The target was MORN repeat-containing protein 3 from Adineta steineri.

Target sequence: MDPDFSDEEDGYTKISHCITRRSDEVTYTNVPKQEEPFPPVQPPPKCTRKKILSTNGTLKLDDGVYTGEILDGRANGRGVLMKWDGHRYEGEFINDMPDGKGILIRLHGSNSTEKIYEGRFLENKFDGQGTFYWSDGSRYQGAWKNNQRHGLGQIIYADGRVRKGQWAYDKLVEELQVSNT

Starting minibinder: MSKLSFKELLRKYFDEGDAEEVLEELKKAASSEKERRFVELFEEAVKKGKGFAEFAEAIIEFEQSQ

The predicted pose of the binder on its target:
């Protein structure tokens, strides 16, 4: 996590440089005050690393009940979301949404569970590298974008066969050769 | 293979995608009320521009209800 850069650098993308700036640690007069052709120096962004203080607790979100790390009244960090639709998400959250590494699980009325997806999420969507599990034991391992298979991936069938390919918008567009091993 | 069964078409979607093509074949293969209701749900998802996760969820629910 980078410190609070988003609101300081709208026109000048000064992201995450704060931790490497020695100006936060430099003595107070390396810049002559007499020669400031620029506007008065605004306080720099908070360059001192701030400890992120979070608590553990429970939140009622729109789609379920969250238990885990909370920051600023929202799910931030690691937690579990028990969804009203019978799914459970376990993993990382940013501002009430699955974001980062996580696992999505279907809960059955017979007290059994079934893994649906394990991998990266972005704003509650499969995005990045991840594995989707089919009910017959097959799975897709590979790249995702916006809940769609998109990029390099492979299907591993229940019988062990492998089909590797390039996906675009959930469509296999080029099948690739698989090593014979 | 002369024709794919409804189940084989759902597998085809998993294997290769292309929800619009599979939808048209599912419409032709549906023979039970449960299958026809599934086709209606699948078609709605296609119209809304849904992705694999939503289609796969619908397929899993259908298969578990059999």
């Amino acid at each position: 996590m980078d410190p609070d850069f988003s609101d300081e650098e709208d026109g000048y993308t000064k992201i995450s440089h704060c931790i490497t700036r020695r100006s936060d640690e430099v003595t107070y007069t390396n810049v002559p005050k007499q020669e400031e052709p620029f506007p008065p120096v605004q306080p720099p962004p908070k360059c001192t690393r701030k400890k992120i203080l979070s608590t553990n607790g429970t939140l009622k979100l729109d789609d379920g009940v969250y238990t885990g790390e909370i920051l600023d009244g929202r799910a931030n960090g690691r937690g579990v979301l028990m969804k009203w639709d019978g799914h459970r998400y376990e993993g990382e959250f940013i501002n009430d949404m699955p974001d980062g590494k996580g696992i999505l699980i279907r809960l059955h009325g017979s007290n059994s569970t079934e893994k649906i997806y394990e991998g990266r999420f972005l704003e509650n969507k499969f995005d990045g590298q991840g594995t989707f599990y089919w009910s017959d034991g097959s799975r897709y391992q590979g790249a995702w974008k916006n809940n769609q298979r998109h990029g390099l991936g492979q299907i591993i069938y229940a019988d062990g066969r492998v089909r590797k390919g390039q996906w675009a918008y959930d469509k296999l567009v080029e099948e690739l050769q698989v090593s014979n091993t | 293979m002369s024709k794919l069964s409804f189940k084989e078409l759902l597998r085809k979607y998993f294997d290769e995608g292309d929800a619009e093509e599979v939808l048209e074949e599912l419409k032709k293969a549906a023979s039970s009320e449960k299958e026809r209701r599934f086709v209606e749900l699948f078609e709605e998802a296609v119209k809304k521009g849904k992705g694999f996760a939503e289609f796969a969820e619908a397929i899993i629910e259908f298969e578990q209800s059999q």

All structures and outcomes described here were computed rather than measured, and remain unverified predictions.

The first variant, G17A, changed a binder loop glycine that lay lightly against the target's Arg149, Trp167, Asp170 and Lys171. Placed in the starting design, it seemed highly unfavorable to predicted binding. Ala17 only grazed Asp170, and the binder's Tyr13 lost its hydrogen bond to that residue. The loop may have needed a backbone shape, or a close approach, that only glycine allowed.

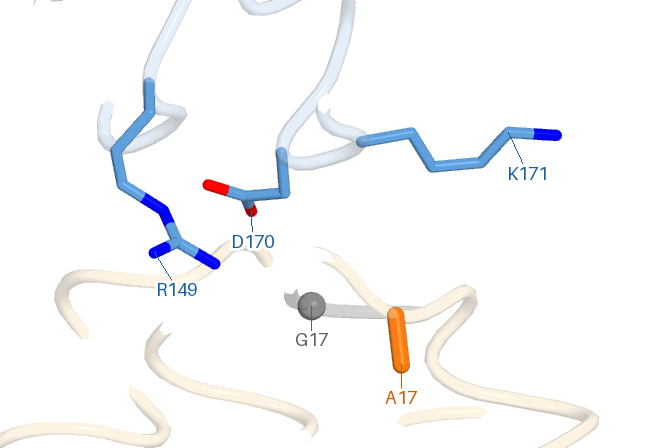
G17A, with the old residue in gray, the new in orange, and the target's Arg149, Asp170 and Lys171 in blue. In every panel, a dashed line is a polar contact in that particular model; the text follows the consensus of the predictions, so the two can differ.

F14Y added a hydroxyl to a helix 1 ring that rested on the target's Trp134, Ser138, Arg139 and Ile155. The computed verdict: binding worsened. Tyr14 kept the backbone hydrogen bond to target Arg149 but packed only against Trp134, suggesting that the polar tip fitted poorly and displaced the ring.

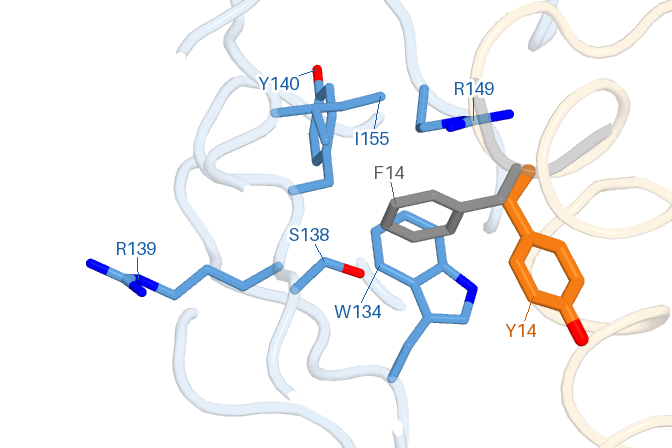
F14Y beside the target's Trp134, Ser138, Arg139 and Ile155.

E54A, in helix 4, removed a glutamate that hydrogen-bonded to the target's Asn147. The verdict on this swap was essentially unchanged binding in the model, and it was not kept. Ala54 made no lasting contact, so that hydrogen bond was probably worth little.

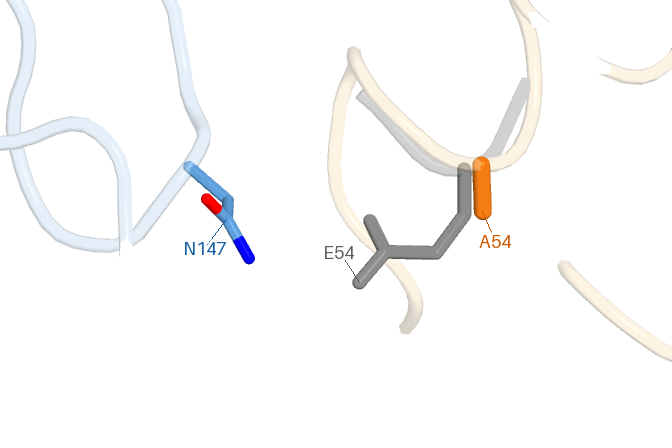
E54A near the target's Asn147.

G51S gave a side chain to the loop glycine just before helix 4, which had brushed the target's Asn147, Gln148 and Asp170. It was worth a look because it improved predicted binding. Ser51 settled against Asn147 and hydrogen-bonded to its backbone, while the binder's Phe52 traded a backbone bond with Asn147 for one with Asp170. The small hydroxyl plausibly helped anchor the loop. This variant became the current lead.

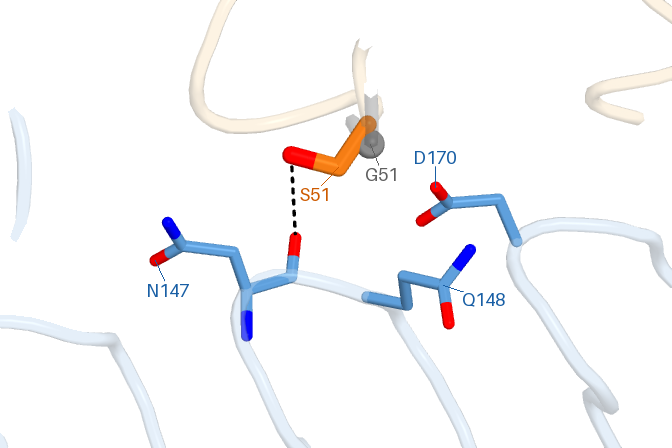
G51S with the target's Asn147, Gln148 and Asp170.

F52Y, made with Ser51 in place, altered a helix 4 ring nestled among the target's Phe132, Trp134, Trp144, Arg149 and Asp170. In the current lead, it appeared very damaging to modelled binding. Tyr52 no longer reached Phe132 or Trp144. Burying a hydroxyl is costly without a partner, and this largely aromatic pocket probably could not accommodate one.

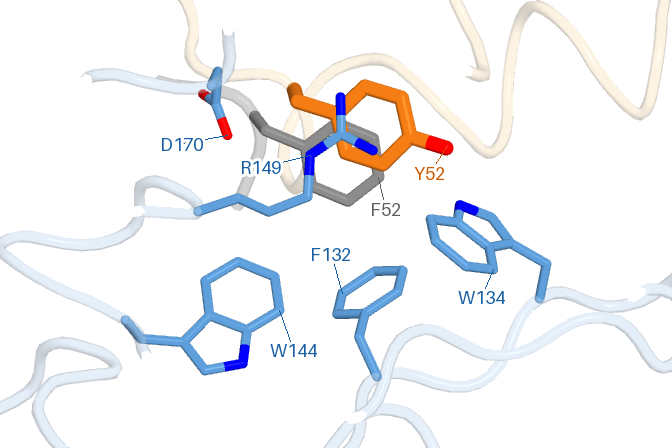
F52Y among the target's Phe132, Trp134 and Trp144.

E63R reversed the charge of a helix 4 residue that only skimmed the target's Trp134 and Ser135. The predicted result: weaker binding. Arg63 formed a salt bridge with target Asp136, but the binder's Phe14 and Ile60 lost packing against target Arg139 and Phe132, respectively. The new ion pair may not have repaid those losses.

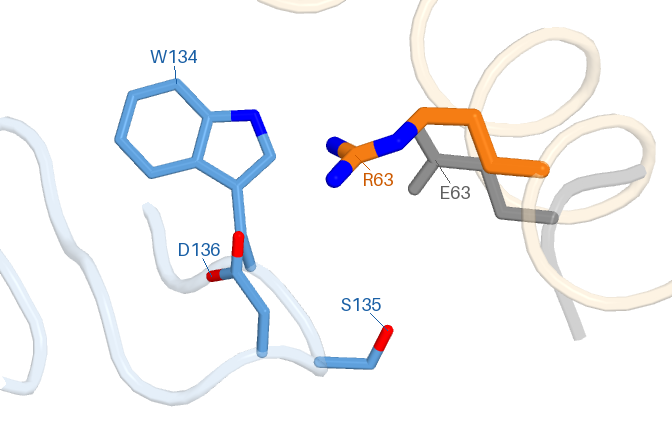
E63R beside the target's Trp134, Ser135 and Asp136.

I60D put an acid in place of a helix 4 isoleucine lying on the target's Arg106, Phe132 and Trp134. The verdict was little change in expected binding, and the current lead stood. Asp60 kept contact with Trp134 and hydrogen-bonded to target Ser135, but sat near the target's like-charged Glu114. The polar gains may have offset the repulsion and lost hydrophobic contact.

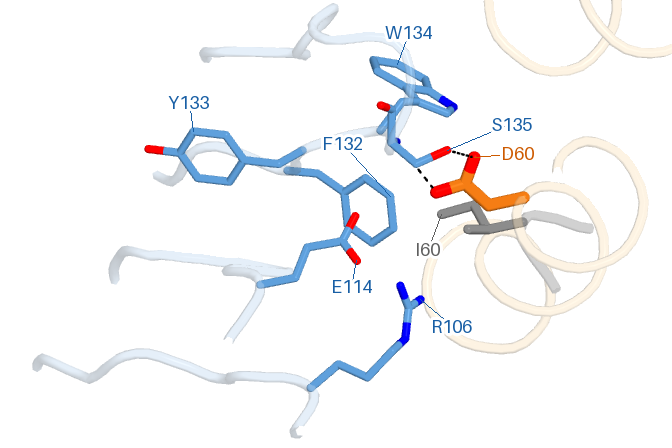
I60D with the target's Arg106, Glu114, Phe132, Trp134 and Ser135.

R11Y replaced a helix 1 arginine that engaged the target through a salt bridge to Asp136, a hydrogen bond to Ser138 and packing against Tyr157. The swap deserved attention because it impaired predicted binding. Tyr11 instead lay against target Trp134 and Asp136, hydrogen-bonding to Ser135 and Asp136. These neutral contacts were apparently a poor exchange for those of the long, charged side chain.

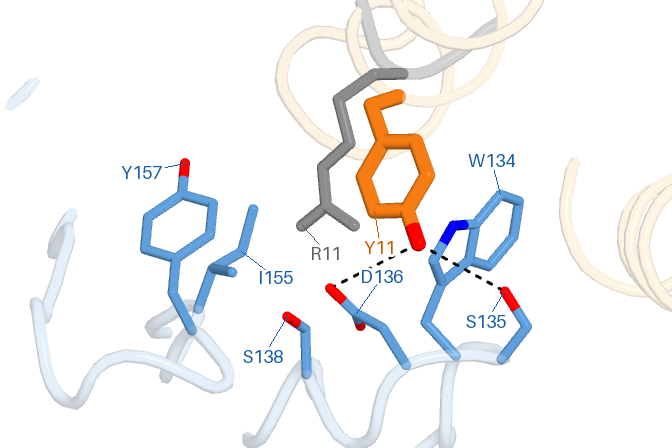
R11Y near the target's Trp134, Asp136, Ser138 and Tyr157.

E57L changed a helix 4 glutamate that leaned on the target's His87 and Ile116 and paired with its Arg106. It seemed inconsequential for computed binding and was not carried forward. Leu57 retained only Ile116, but the binder's Glu61 and Gln64 picked up Arg106, which probably covered for the missing salt bridge.

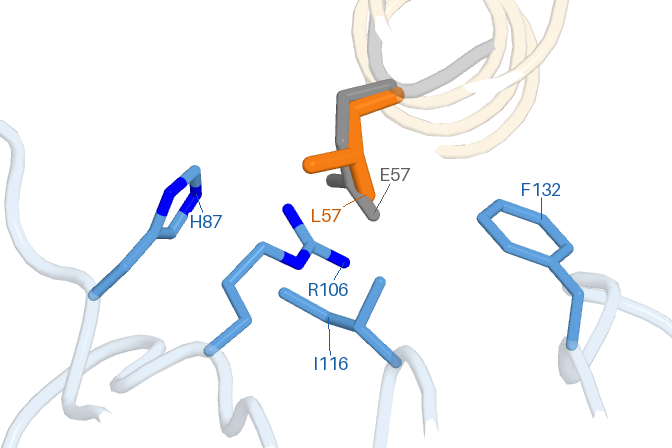
E57L beside the target's His87, Arg106 and Ile116.

F52L returned to the binder ring held by the target's Phe132, Trp134, Trp144, Arg149 and Asp170. The modelled verdict: binding worsened. Leu52 preserved the backbone bond to Asp170, yet its side chain packed only against Trp134. Hydrophobicity alone seemed insufficient, as a smaller, branched group could not span the pocket as the flat ring had.

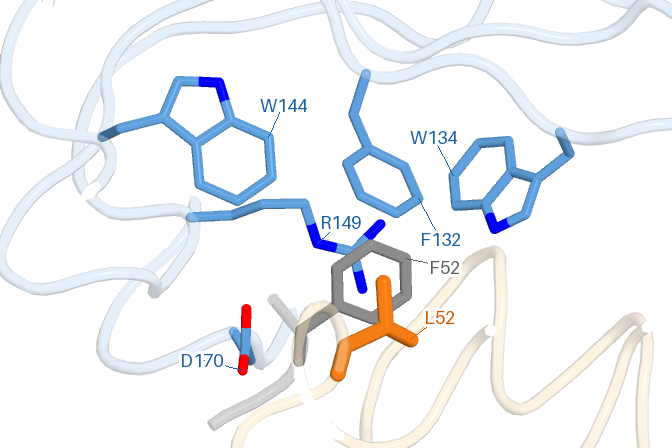
F52L among the target's Phe132, Trp134 and Trp144.

F52A cut the same phenylalanine, with its contacts across the aromatic pocket, down to a methyl group. The verdict was greatly reduced binding in the prediction. Ala52 touched only target Asp170, and although the binder's Ala53 gained contact with target Trp144, the pocket was presumably left mostly empty. That would explain a steeper fall than with leucine.

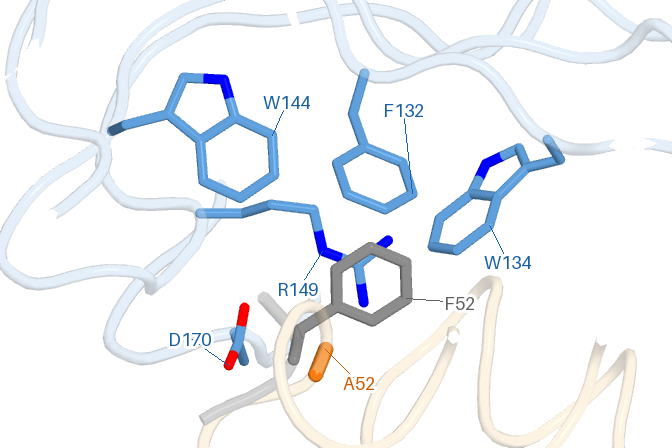
F52A with the target's Phe132, Trp134, Trp144 and Asp170.

E63A shortened the helix 4 glutamate at the fringe of the target's Trp134 and Ser135. It merited a look because it weakened expected binding. Ala63 had no stable partner, and the binder's Ile59 lost its packing against Trp134. With arginine also unfavorable, glutamate itself seemed to matter here, though its faint direct contacts did not explain why.

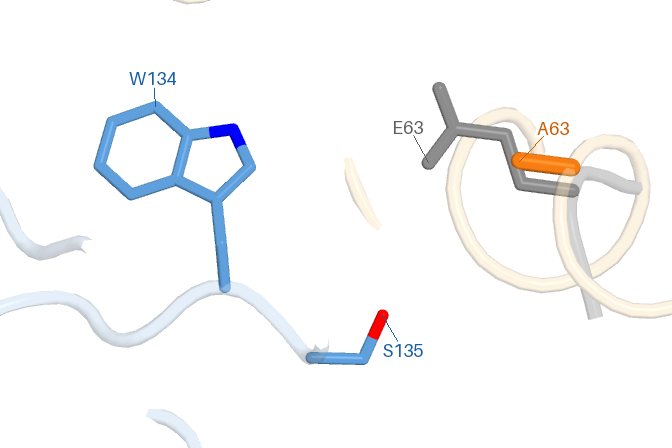
E63A near the target's Trp134 and Ser135.

E57W placed a bulky ring where the binder's glutamate had met the target's His87, Arg106 and Ile116. In the current lead, it appeared to make little difference to predicted binding and was left behind. Trp57 lay against all three and hydrogen-bonded to His87. Taken with leucine, this suggested a tolerant site where other contacts could substitute for the charge.

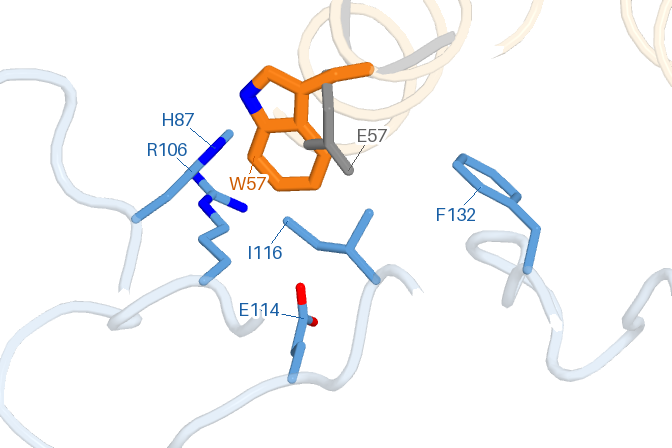
E57W beside the target's His87, Arg106 and Ile116.

E54G removed the side chain of a helix 4 glutamate that by now only grazed the target's Asn147. The computed result: far weaker binding. Gly54 made no persistent contact, and the binder's Arg11 and Phe14 lost some of theirs. Since alanine had been tolerated in the starting design, the likely cause was glycine's flexibility destabilizing the helix.

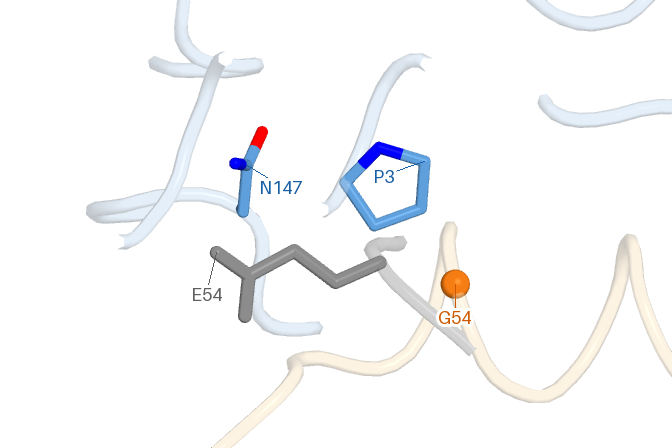
E54G with the target's Pro3 and Asn147.

D15E lengthened a helix 1 aspartate that touched the target's Ile155 and Tyr157 and hydrogen-bonded to the latter. The verdict on D15E was improved predicted binding. Glu15 gave up Ile155 but held on to Tyr157 and added a salt bridge to target Arg163, while the binder's Phe14 gained contact with target Tyr140. The extra methylene probably let the acid serve both partners comfortably. This variant, carrying G51S+D15E, became the current lead.

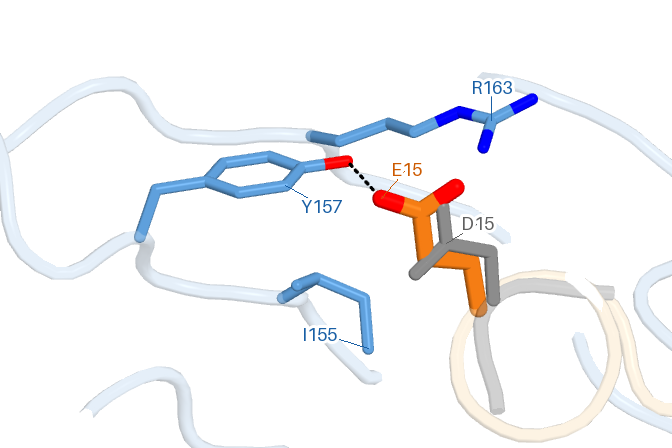
D15E near the target's Ile155, Tyr157 and Arg163.

F52Y was then made in this new background, where the binder's Phe52 still contacted the target's Phe132, Trp134, Trp144, Arg149 and Asp170. It was notable because it sharply impaired modelled binding once more. Tyr52 kept Phe132 this time, but lost packing against Trp144 and Asp170. Both tyrosine variants had parted from Trp144, which suggested that the hydroxyl kept the ring from seating fully.

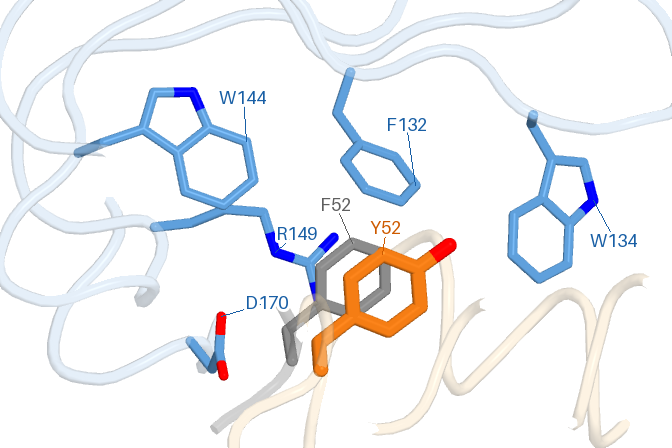
F52Y with the target's Phe132, Trp134, Trp144, Arg149 and Asp170.

G17W put the largest side chain on the binder loop glycine that skirted the target's Arg149, Asp170 and Lys171. It seemed strongly unfavorable to the predicted binding of the current lead. Trp17 scarcely met Asp170, and the neighboring Glu16 lost its backbone hydrogen bond to target Leu172. As small and large replacements both fared badly, any side chain here probably distorted the loop.

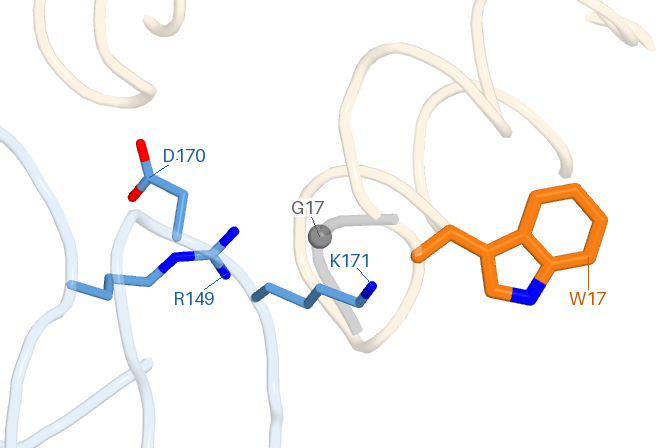
G17W beside the target's Arg149, Asp170 and Lys171.

E16D shortened a helix 1 glutamate that lay against the target's Arg163 and Leu172, with a salt bridge to the first and a backbone bond to the second. The predicted verdict: binding held steady, and the swap was not kept. Asp16 retained both polar links but lost the packing, and the binder's Glu15 lost its own bridge to Arg163. The surviving links were apparently enough, so that bridge may not have been the whole benefit of Glu15.

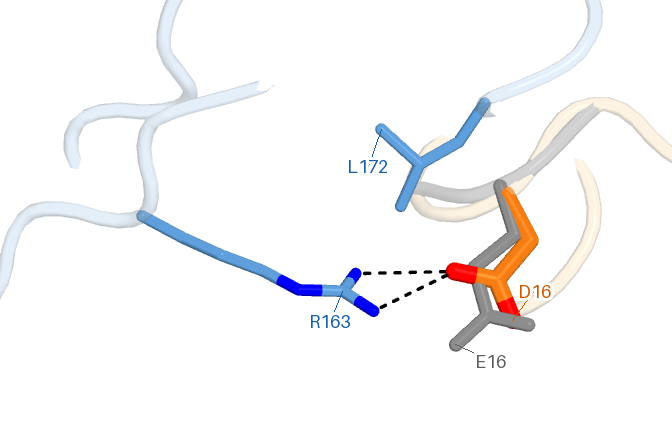
E16D near the target's Arg163 and Leu172.

The best design overall was G51S+D15E, which had a confidently modelled interface and was predicted to bind far better than the starting minibinder.

Final sequence: MSKLSFKELLRKYFEEGDAEEVLEELKKAASSEKERRFVELFEEAVKKGKSFAEFAEAIIEFEQSQ

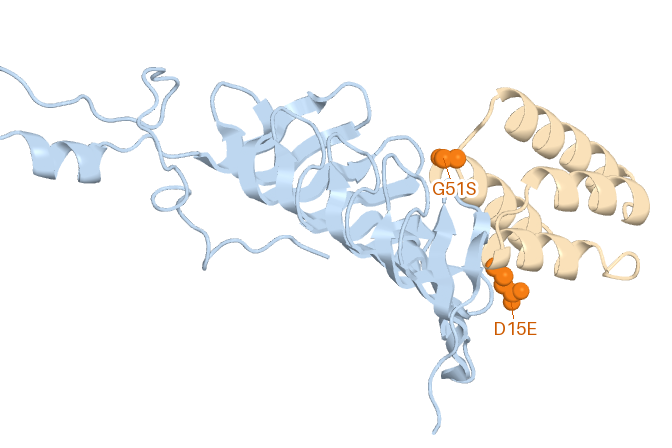
The final complex, with the target in pale blue, the binder in pale orange and the side chains of G51S+D15E as orange spheres.

The predictions favored a binder built around two phenylalanines. Phe52 filled the pocket formed by the target's Phe132, Trp134 and Trp144, and Phe14 lay across the target's Trp134, Tyr140 and Ile155. Neither took a hydroxyl well, and smaller side chains at position 52 were costly. Around these rings, the preferred polar groups were Arg11 facing target Asp136, glutamate at 15 reaching target Tyr157 and Arg163, an acid of either length at 16, and serine at 51 bonding to the backbone of target Asn147.

The predictions also favored keeping the binder's Gly17 and, for less evident reasons, Glu63, which hydrogen-bonded to target Ser135 in the final model. There was more freedom in helix 4 at position 54 for alanine, at 57 for leucine or tryptophan, and at 60 for aspartate, though none brought a gain. The things to avoid were a side chain at 17, glycine within the helix at 54, and new polar contacts bought at the expense of established packing.